Biochemist: The target is an XRE family transcriptional regulator from Pseudomonadota: MFKNGMRPVHPGEVLREDFQSEMGFSAAALARALNVSTPTVNNILLERGGVSADMALRLAICLDTTPEFWLNLQTAYELRKAEQEHGDEIAAAVHRLVA

The starting nanobody, numbered sequentially, is: AVQLQASGGGFVQPGGSLRLSCAASGFPVYIYDIGWFRQAPGKEREFVSAIAGFSGSTYYADSVKGRFTISRDNSKNTVYLQMNSLRAEDTATYYCARALGVPPEYLSLPRLYRVWGQGTQVTVSS

The predicted pose of the binder on its target:
């Protein structure tokens, strides 16, 4: 079990809490601005899907961020989650290639 | 609850040093941009320094370059502003704030920071 108390933060949580909540847009309005389907947006907002590179480019234009912001969130989420769920198992099973 | 807590202000003589701290809670500090701003009485809030989230790239106002250093300690979820060679004109209330992945050319714009800490007073006087 990792000792760092920082929880994984999904890009959908950030999109919901730091953008949607603050700016007051609907999932449908965001989908129109992004030029994607509403279910595509809802999958991210509900944390059922991640942010692709294509979506990161769209979100960056739409929300005045860098595209790297969204991709870095996705990568950090996946890594942190894997560390929490499998980190001790991996550390015990995997060895350095060079002794 | 998302919060920022600025601390470390005080009274110091010209040429002295102080280190300000901006402790973040409710979010990991390394995902977002953290900026320092200051406001002297009767003046507009001005940009001092910022550290970009994931990249950790640092930015400074011309008036503080070479004297101030921004840094981040992810294990303590805290951003620091080391202020050296302090001058009377550095006297101000200092605020830390959070922005959400904004392009670097906008990190100096207070309006793009949506979470603000309480100010901490820095007074430089003989």
């Amino acid at each position: 079990m990792f000792k760092n108390g920082m929880r994984p933060v999904h890009p959908g949580e950030v999109l919901r809490e730091d953008f949607q909540s603050e700016m007051g847009f609907s999932a449908a309005a965001l989908a129109r601005a992004l030029n994607v389907s509403t279910p595509t947006v809802n999958n991210i907002l509900l944390e059922r899907g991640g942010v692709s590179a294509d979506m990161a480019l769209r979100l960056a234009i739409c929300l005045d961020t860098t595209p790297e912001f969204w991709l870095n969130l996705q990568t950090a989420y996946e890594l942190r989650k894997a560390e929490q769920e499998h980190g001790d198992e991996i550390a015990a099973a995997v060895h350095r290639l060079v002794a | 609850a998302v919060q920022l807590q600025a601390s470390g202000g005080g009274f110091v003589q010209p040429g002295g040093s102080l280190r300000l701290s901006c402790a973040a809670s409710g979010f990991p500090v390394y995902i977002y941009d953290i900026g320092w701003f200051r406001q002297a009485p009767g003046k507009e809030r001005e940009f001092v320094s910022a550290i970009a989230g994931f990249s950790g790239s640092t930015y400074y106002a011309d008036s503080v370059k070479g004297r101030f250093t921004i840094s981040r300690d992810n294990s303590k979820n805290t951003v620091y502003l080391q202020m050296n060679s302090l001058r009377a004109e550095d006297t101000a209330t200092y605020y830390c704030a959070r922005a959400l992945g904004v392009p670097p050319e906008y990190l100096s714009l207070p309006r793009l920071y949506r979470v603000w800490g309480q100010g901490t007073q820095v007074t430089v006087s003989s």

Structural biologist: Every structure and every shift in binding here is computed, not measured.

Biochemist: What happens with phenylalanine in place of the binder's Tyr30 in CDR1, tyrosine in place of Phe54 in CDR2, and asparagine in place of Leu100 in CDR3?

Structural biologist: This step is predicted to weaken binding. Originally, Tyr30 rests on target Met6, Phe54 on target Asn72, Leu73 and Ala76, and Leu100 on target Asp18 and Phe19. The variant cannot be placed reliably, but polar asparagine may suit Phe19 poorly.

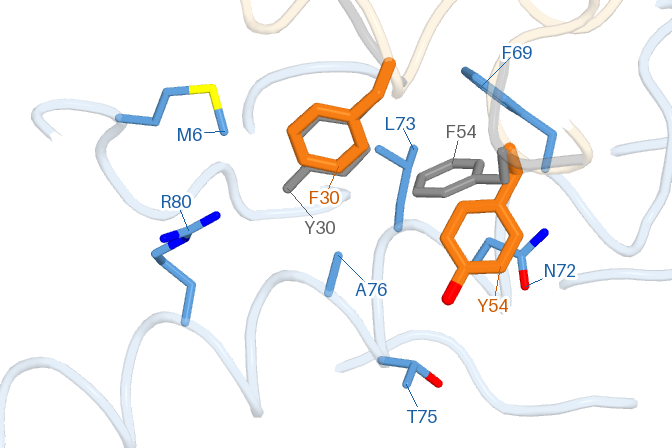
Tyrosine in place of Phe54 and phenylalanine in place of Tyr30, overlaid on the earlier pose, with old side chains gray, new ones orange, and target residues including Met6 and Leu73 blue. The close-ups each come from a single predicted structure, whose polar contacts are dashed; some don't hold up in repeat predictions, and the text doesn't count them.

Biochemist: And proline in place of Gly53 in CDR2, with arginine in place of Pro103 in CDR3?

Structural biologist: A predicted gain, making this the running best. Pro53 grazes target Phe69, where glycine had no lasting contact. Arg103 only brushes target Thr65 and Thr66, which proline lay against, and binder Tyr32 moves its packing from target Phe69 to Asp18. These contacts don't clearly explain the gain, though proline may stiffen CDR2.

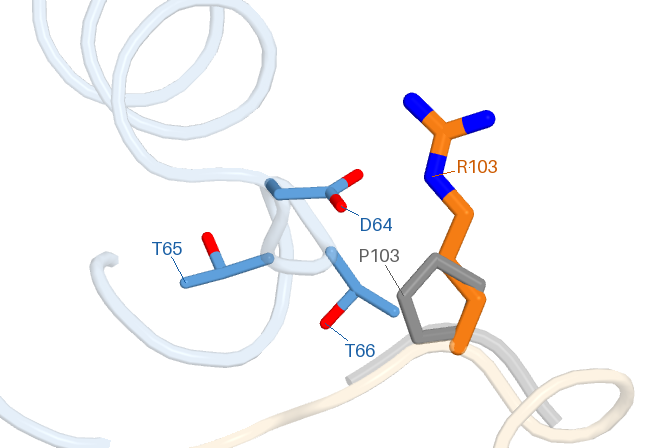
Arginine in place of Pro103, beside target Asp64, Thr65 and Thr66.

Biochemist: What about serine in place of Pro28 in CDR1 and tryptophan in place of Leu100?

Structural biologist: The pair is predicted to be harmful. Ser28 trades proline's contacts with target Gly5 and Val9 for Met6. Trp100 keeps leucine's partners, reaches target Phe69 and hydrogen-bonds to target Asp18, so extra contacts needn't mean a better fit.

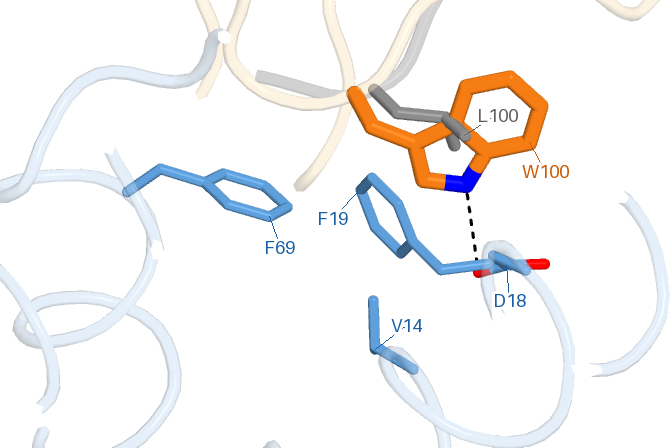
Tryptophan in place of Leu100, near target Asp18, Phe19 and Phe69.

Biochemist: Aspartate in place of Pro28, glycine in place of Pro53, and aspartate in place of Glu105 in CDR3?

Structural biologist: Binding is predicted to weaken. Asp28 only skims target Met6 and Val9, and Gly53 gives up the light touch on target Phe69, although binder Tyr32 regains that ring. Position 105 has no stable contact either way, so the lost prolines seem likelier causes.

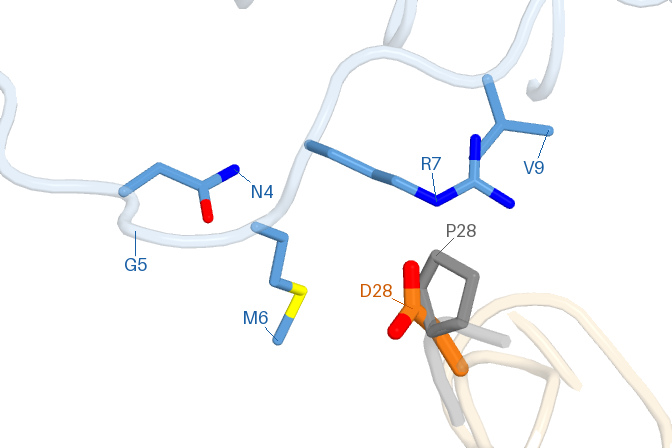
Aspartate in place of Pro28, near target Gly5, Met6 and Val9.

Biochemist: How about leucine in place of Tyr30, glutamine in place of Phe54, and isoleucine in place of Arg114 in CDR3?

Structural biologist: A large predicted loss, with no dependable pose. In the running best, Tyr30 just grazes target Ala76 and Arg114 has no regular partner. Phe54 lies against target Asn72 and Leu73, so losing its ring may matter most.

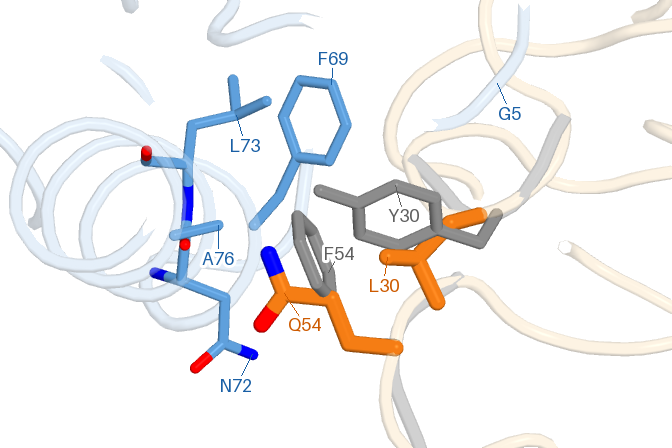
Glutamine in place of Phe54 and leucine in place of Tyr30, overlaid near target Asn72, Leu73 and Ala76.

Biochemist: Serine in place of Pro28, with histidine in place of Arg98 in CDR3?

Structural biologist: That is predicted to weaken binding greatly. Ser28 again moves to target Met6. His98 loses arginine's salt bridge to target Asp18, and binder Tyr32 stops packing there, although binder Arg114 picks up that aspartate's backbone. Histidine, shorter and mostly neutral, probably cannot replace the charge pair.

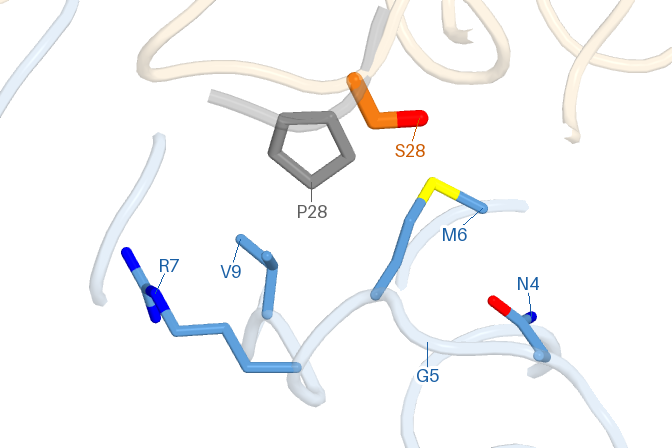
Serine in place of Pro28, near target Gly5, Met6 and Val9.

Biochemist: What of serine in place of Pro28 alongside two CDR3 edits, histidine in place of Gly101 and lysine in place of Val102?

Structural biologist: Together they are predicted to strengthen binding, and all carry forward. Gly101 bonded backbone to backbone with target Thr66; His101 also hydrogen-bonds to Thr66 and lies against target Thr65 and Phe69. Where valine hardly made contact, Lys102 meets target Asp64 and bonds to target Leu63's backbone. The pose shifts, leaving Ser28 free, settling binder Pro53 and Phe54 onto Phe69, and pairing binder Arg103's backbone with Asp64's. No single edit can take the credit.

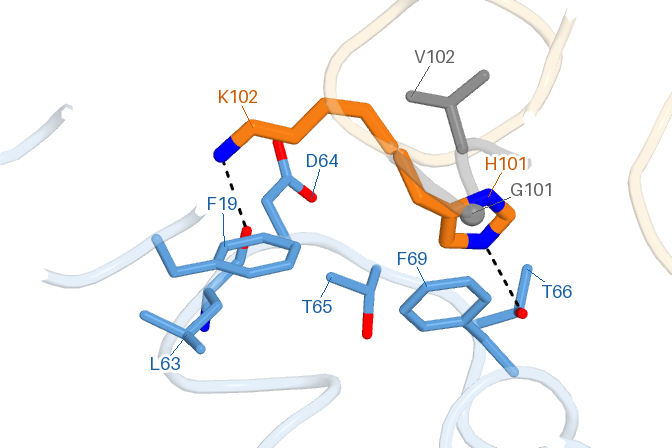
Histidine in place of Gly101 and lysine in place of Val102, with target Leu63, Asp64, Thr66 and Phe69.

Biochemist: Tryptophan in place of His101, arginine in place of Tyr106, and glutamate in place of Arg114, all in CDR3?

Structural biologist: The predicted loss is large, and the placement uncertain. Besides His101's contacts, the running best has Tyr106 hydrogen-bonding to target Asp64 and Arg114 forming a salt bridge with target Glu22. Glutamate could repel Glu22, and tryptophan may crowd the loop.

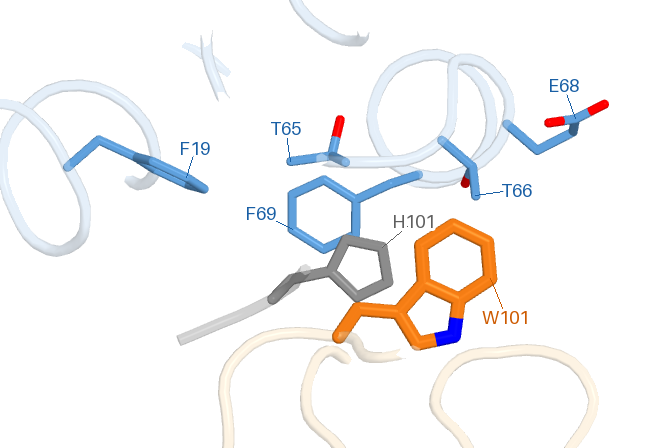
Tryptophan in place of His101, near target Thr65, Thr66 and Phe69.

Biochemist: And lysine in place of Tyr32 in CDR1, threonine in place of Phe54, and tyrosine in place of Arg114?

Structural biologist: They are predicted to be very harmful, leaving no trustworthy pose. The step removes the tyrosine bonded to target Asp18, the ring covering target Phe69, Asn72 and Leu73, and the charge facing target Glu22. Any of these could matter.

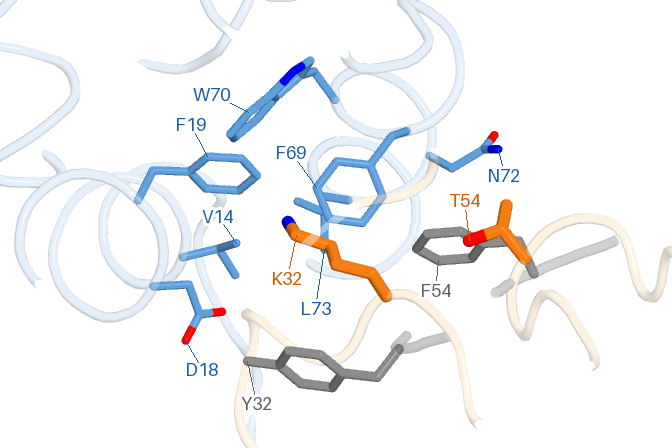
Lysine in place of Tyr32 and threonine in place of Phe54, overlaid near target Asp18, Phe69 and Leu73.

Biochemist: Tryptophan in place of Ile31 in CDR1, with histidine in place of both Tyr32 and Tyr106?

Structural biologist: Predicted binding weakens sharply, and the new contacts are unclear. Ile31 fits against target Val9 and Leu73, where tryptophan may be too bulky. The histidines may fall short of target Asp18 and Asp64, which the tyrosines reach.

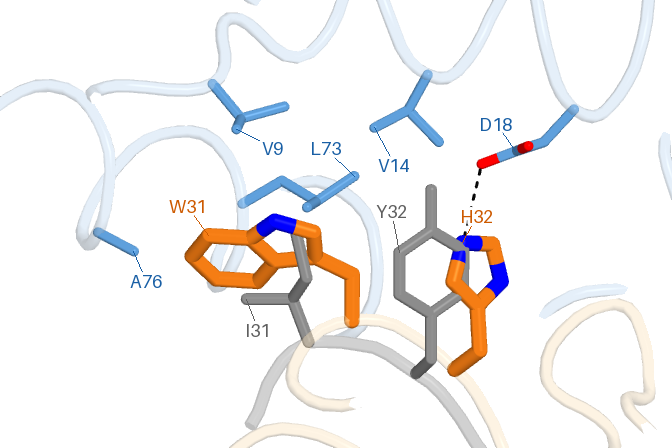
Tryptophan in place of Ile31 and histidine in place of Tyr32, near target Val9, Asp18 and Leu73.

Biochemist: What about proline in place of Ser28, glycine in place of His101, and aspartate in place of Arg114?

Structural biologist: A large predicted loss. Pro28 and Gly101 recover their earlier contacts, but the pose shifts: binder Pro53 and Phe54 leave target Phe69, and Lys102 switches from target Leu63's backbone to Asp64's. Asp114 forfeits the bridge to target Glu22 and sits near target Asp18, where like charges probably repel.

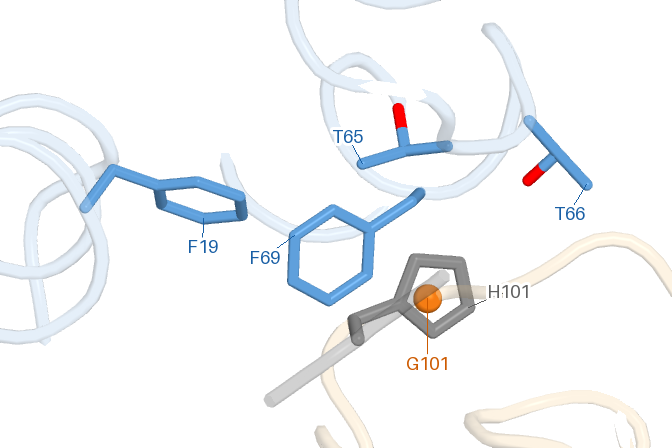
Glycine in place of His101, beside target Thr65, Thr66 and Phe69.

Biochemist: Tyrosine in place of His101 and phenylalanine in place of Tyr106?

Structural biologist: This pair is predicted to be very harmful, and no convincing pose emerges. Phenylalanine lacks the hydroxyl that presumably bonds to target Asp64, while tyrosine may not fit histidine's space against target Thr65 and Phe69.

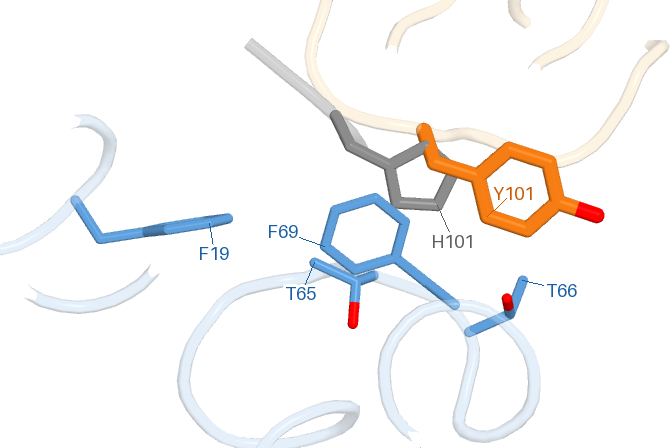
Tyrosine in place of His101, near target Phe19, Thr65 and Phe69.

Biochemist: How do serine in place of Tyr32, glutamine in place of Phe54, and asparagine in place of Arg114 fare?

Structural biologist: They are predicted to weaken binding severely. The variant's placement is unresolved, but these polar replacements probably cannot reproduce the rings' packing on target Asp18, Phe69 and Leu73, or arginine's attraction to target Glu22.

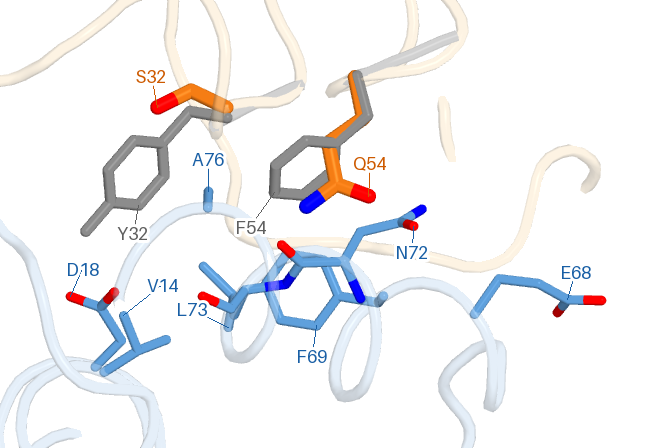
Glutamine in place of Phe54 and serine in place of Tyr32, overlaid near target Asp18, Phe69 and Leu73.

Biochemist: Histidine in place of Leu100, asparagine in place of Arg103, and serine in place of Tyr106?

Structural biologist: The step brings a large predicted loss, without a reliable structure. Leu100 supplied a nonpolar surface for target Phe19. Arg103 held target Asp64 through a salt bridge and backbone bond, with Tyr106 bonding there too, so both patches may suffer.

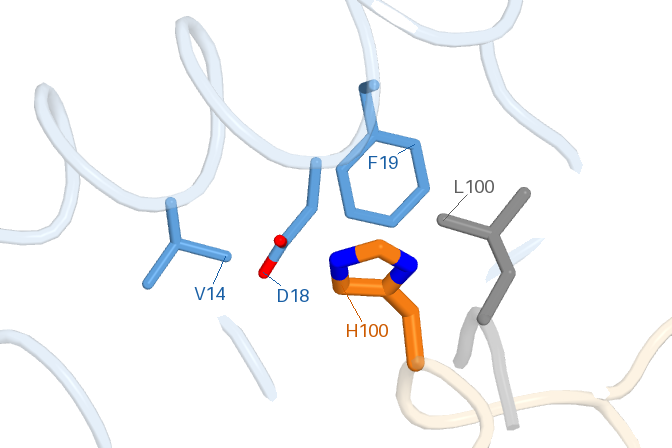
Histidine in place of Leu100, overlaid near target Val14, Asp18 and Phe19.

Biochemist: Phenylalanine in place of Ile31, methionine in place of Tyr32, and histidine in place of Pro104 in CDR3?

Structural biologist: Binding is predicted to be far weaker, with the pose in doubt. Pro104 only brushed target Thr66. Likelier causes are crowding where Ile31 met target Val9 and Leu73, and losing tyrosine's hydrogen bond to target Asp18.

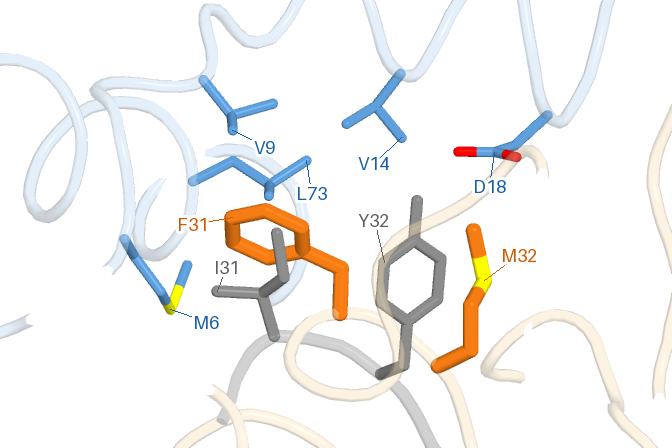
Phenylalanine in place of Ile31 and methionine in place of Tyr32, near target Val9, Asp18 and Leu73.

Biochemist: And valine in place of Leu100, glycine in place of His101, and arginine in place of Tyr106?

Structural biologist: These are predicted to be helpful together, and join the running best. In a shifted pose, Val100 keeps target Asp18 and Phe19 and adds Phe69. Gly101 trades histidine's packing for the backbone bond to target Thr66. Arg106 replaces tyrosine's hydrogen bond to target Asp64 with a salt bridge. Binder Lys102 and Arg103 stop packing on Asp64, the former gaining a bond to its backbone as the latter loses one. Gly101 and Arg106 each appeared in losing steps with an acid at 114, which suggests that acid was harmful.

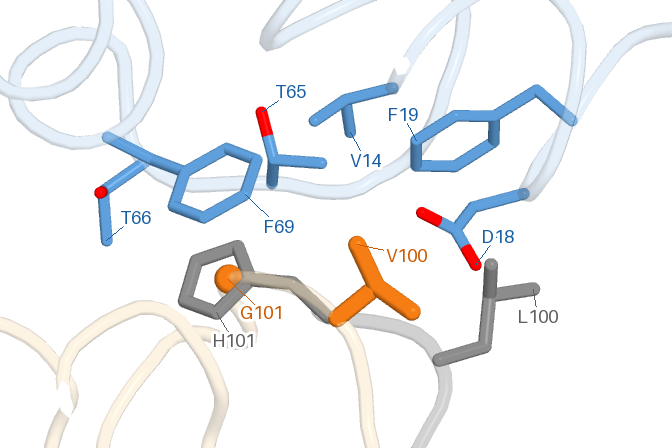
Valine in place of Leu100 and glycine in place of His101, with target Phe19, Thr66 and Phe69.

Biochemist: Leucine in place of Phe54 and phenylalanine in place of Val100?

Structural biologist: A large predicted loss, with no clear placement. Both original residues touch target Phe69 and both replacements stay hydrophobic, so shape and size probably matter here.

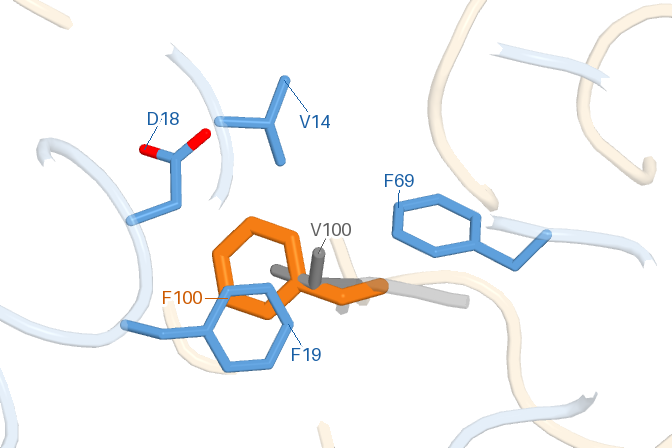
Phenylalanine in place of Val100, near target Asp18, Phe19 and Phe69.

Biochemist: What about leucine in place of Ser28, tryptophan in place of Tyr30, and asparagine in place of Lys102?

Structural biologist: That is predicted to be harmful. Position 28 moves from target Met6 to Val9, and Trp30 loses tyrosine's contact with target Phe2. Asn102 merely grazes target Thr66, perhaps too short for lysine's bonds to the target backbone at Leu63 and Asp64. Binder Arg106 also stops packing on Asp64.

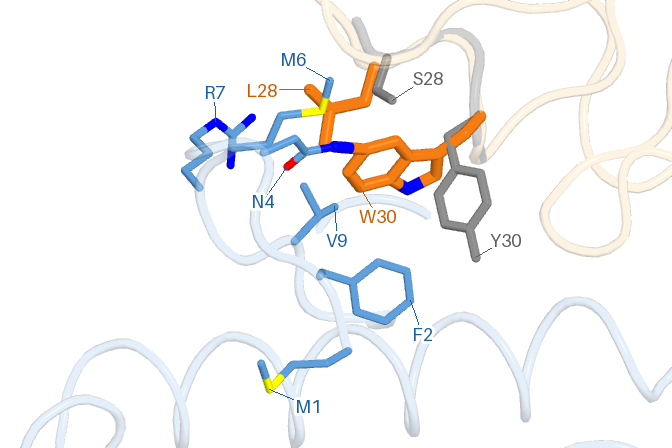
Leucine in place of Ser28 and tryptophan in place of Tyr30, near target Phe2, Met6 and Val9.

Biochemist: Methionine in place of Tyr32 and isoleucine in place of Pro53?

Structural biologist: They are predicted to weaken binding greatly. Ile53 keeps proline's contact with target Phe69, but Met32 loses tyrosine's hydrogen bond and packing with target Asp18, the likelier cause. The pose shifts, and binder Lys102 gains a salt bridge to target Asp64 while binder Arg106 loses its packing there.

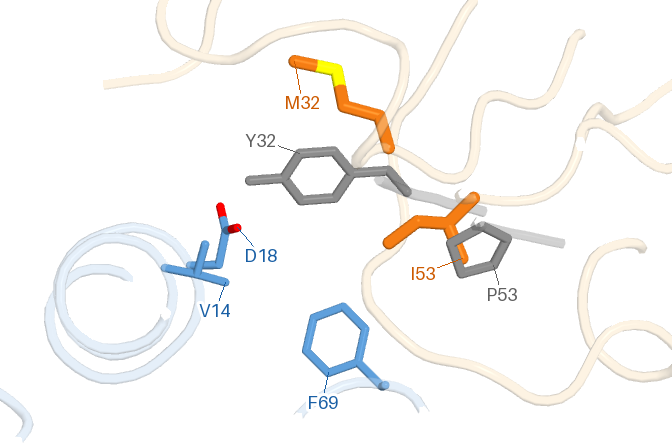
Methionine in place of Tyr32 and isoleucine in place of Pro53, near target Asp18 and Phe69.

Biochemist: Which design comes out best overall?

Structural biologist: The one carrying Ser28, Pro53, Val100, Lys102, Arg103 and Arg106, with Gly101 restored. It has a confidently modelled interface and is predicted to bind far better than the start: AVQLQASGGGFVQPGGSLRLSCAASGFSVYIYDIGWFRQAPGKEREFVSAIAPFSGSTYYADSVKGRFTISRDNSKNTVYLQMNSLRAEDTATYYCARAVGKRPERLSLPRLYRVWGQGTQVTVSS

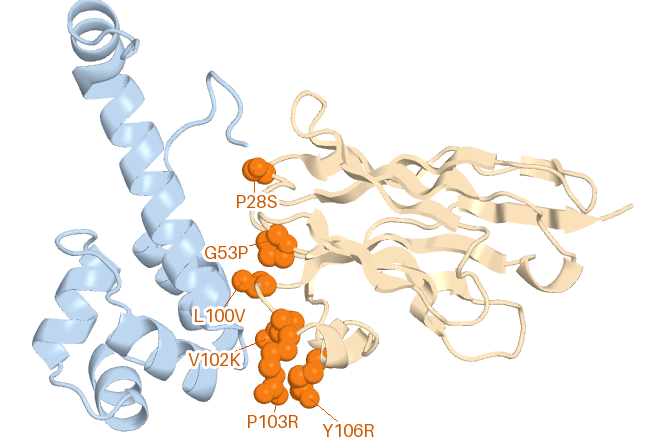
The whole final complex, with the target pale blue, the binder pale orange, and side chains that differ from the start as orange spheres.

Biochemist: So what does this target want from a binder?

Structural biologist: The predictions favor partners for its aspartates around a closely fitted hydrophobic patch, though grouped edits make each preference an inference. Target Asp18 takes a salt bridge from Arg98 and a hydrogen bond from Tyr32. Target Asp64 pairs with Arg106, while binder Lys102 and Gly101 bond to the nearby target backbone. Target Val9, Phe19, Phe69 and Leu73 suit the binder's Phe54 ring and compact nonpolar Ile31, Pro53 and Val100. The predictions disfavor large aromatics at binder positions 31, 100 and 101, an acid at 114, and replacing Tyr32, Phe54 or Arg98.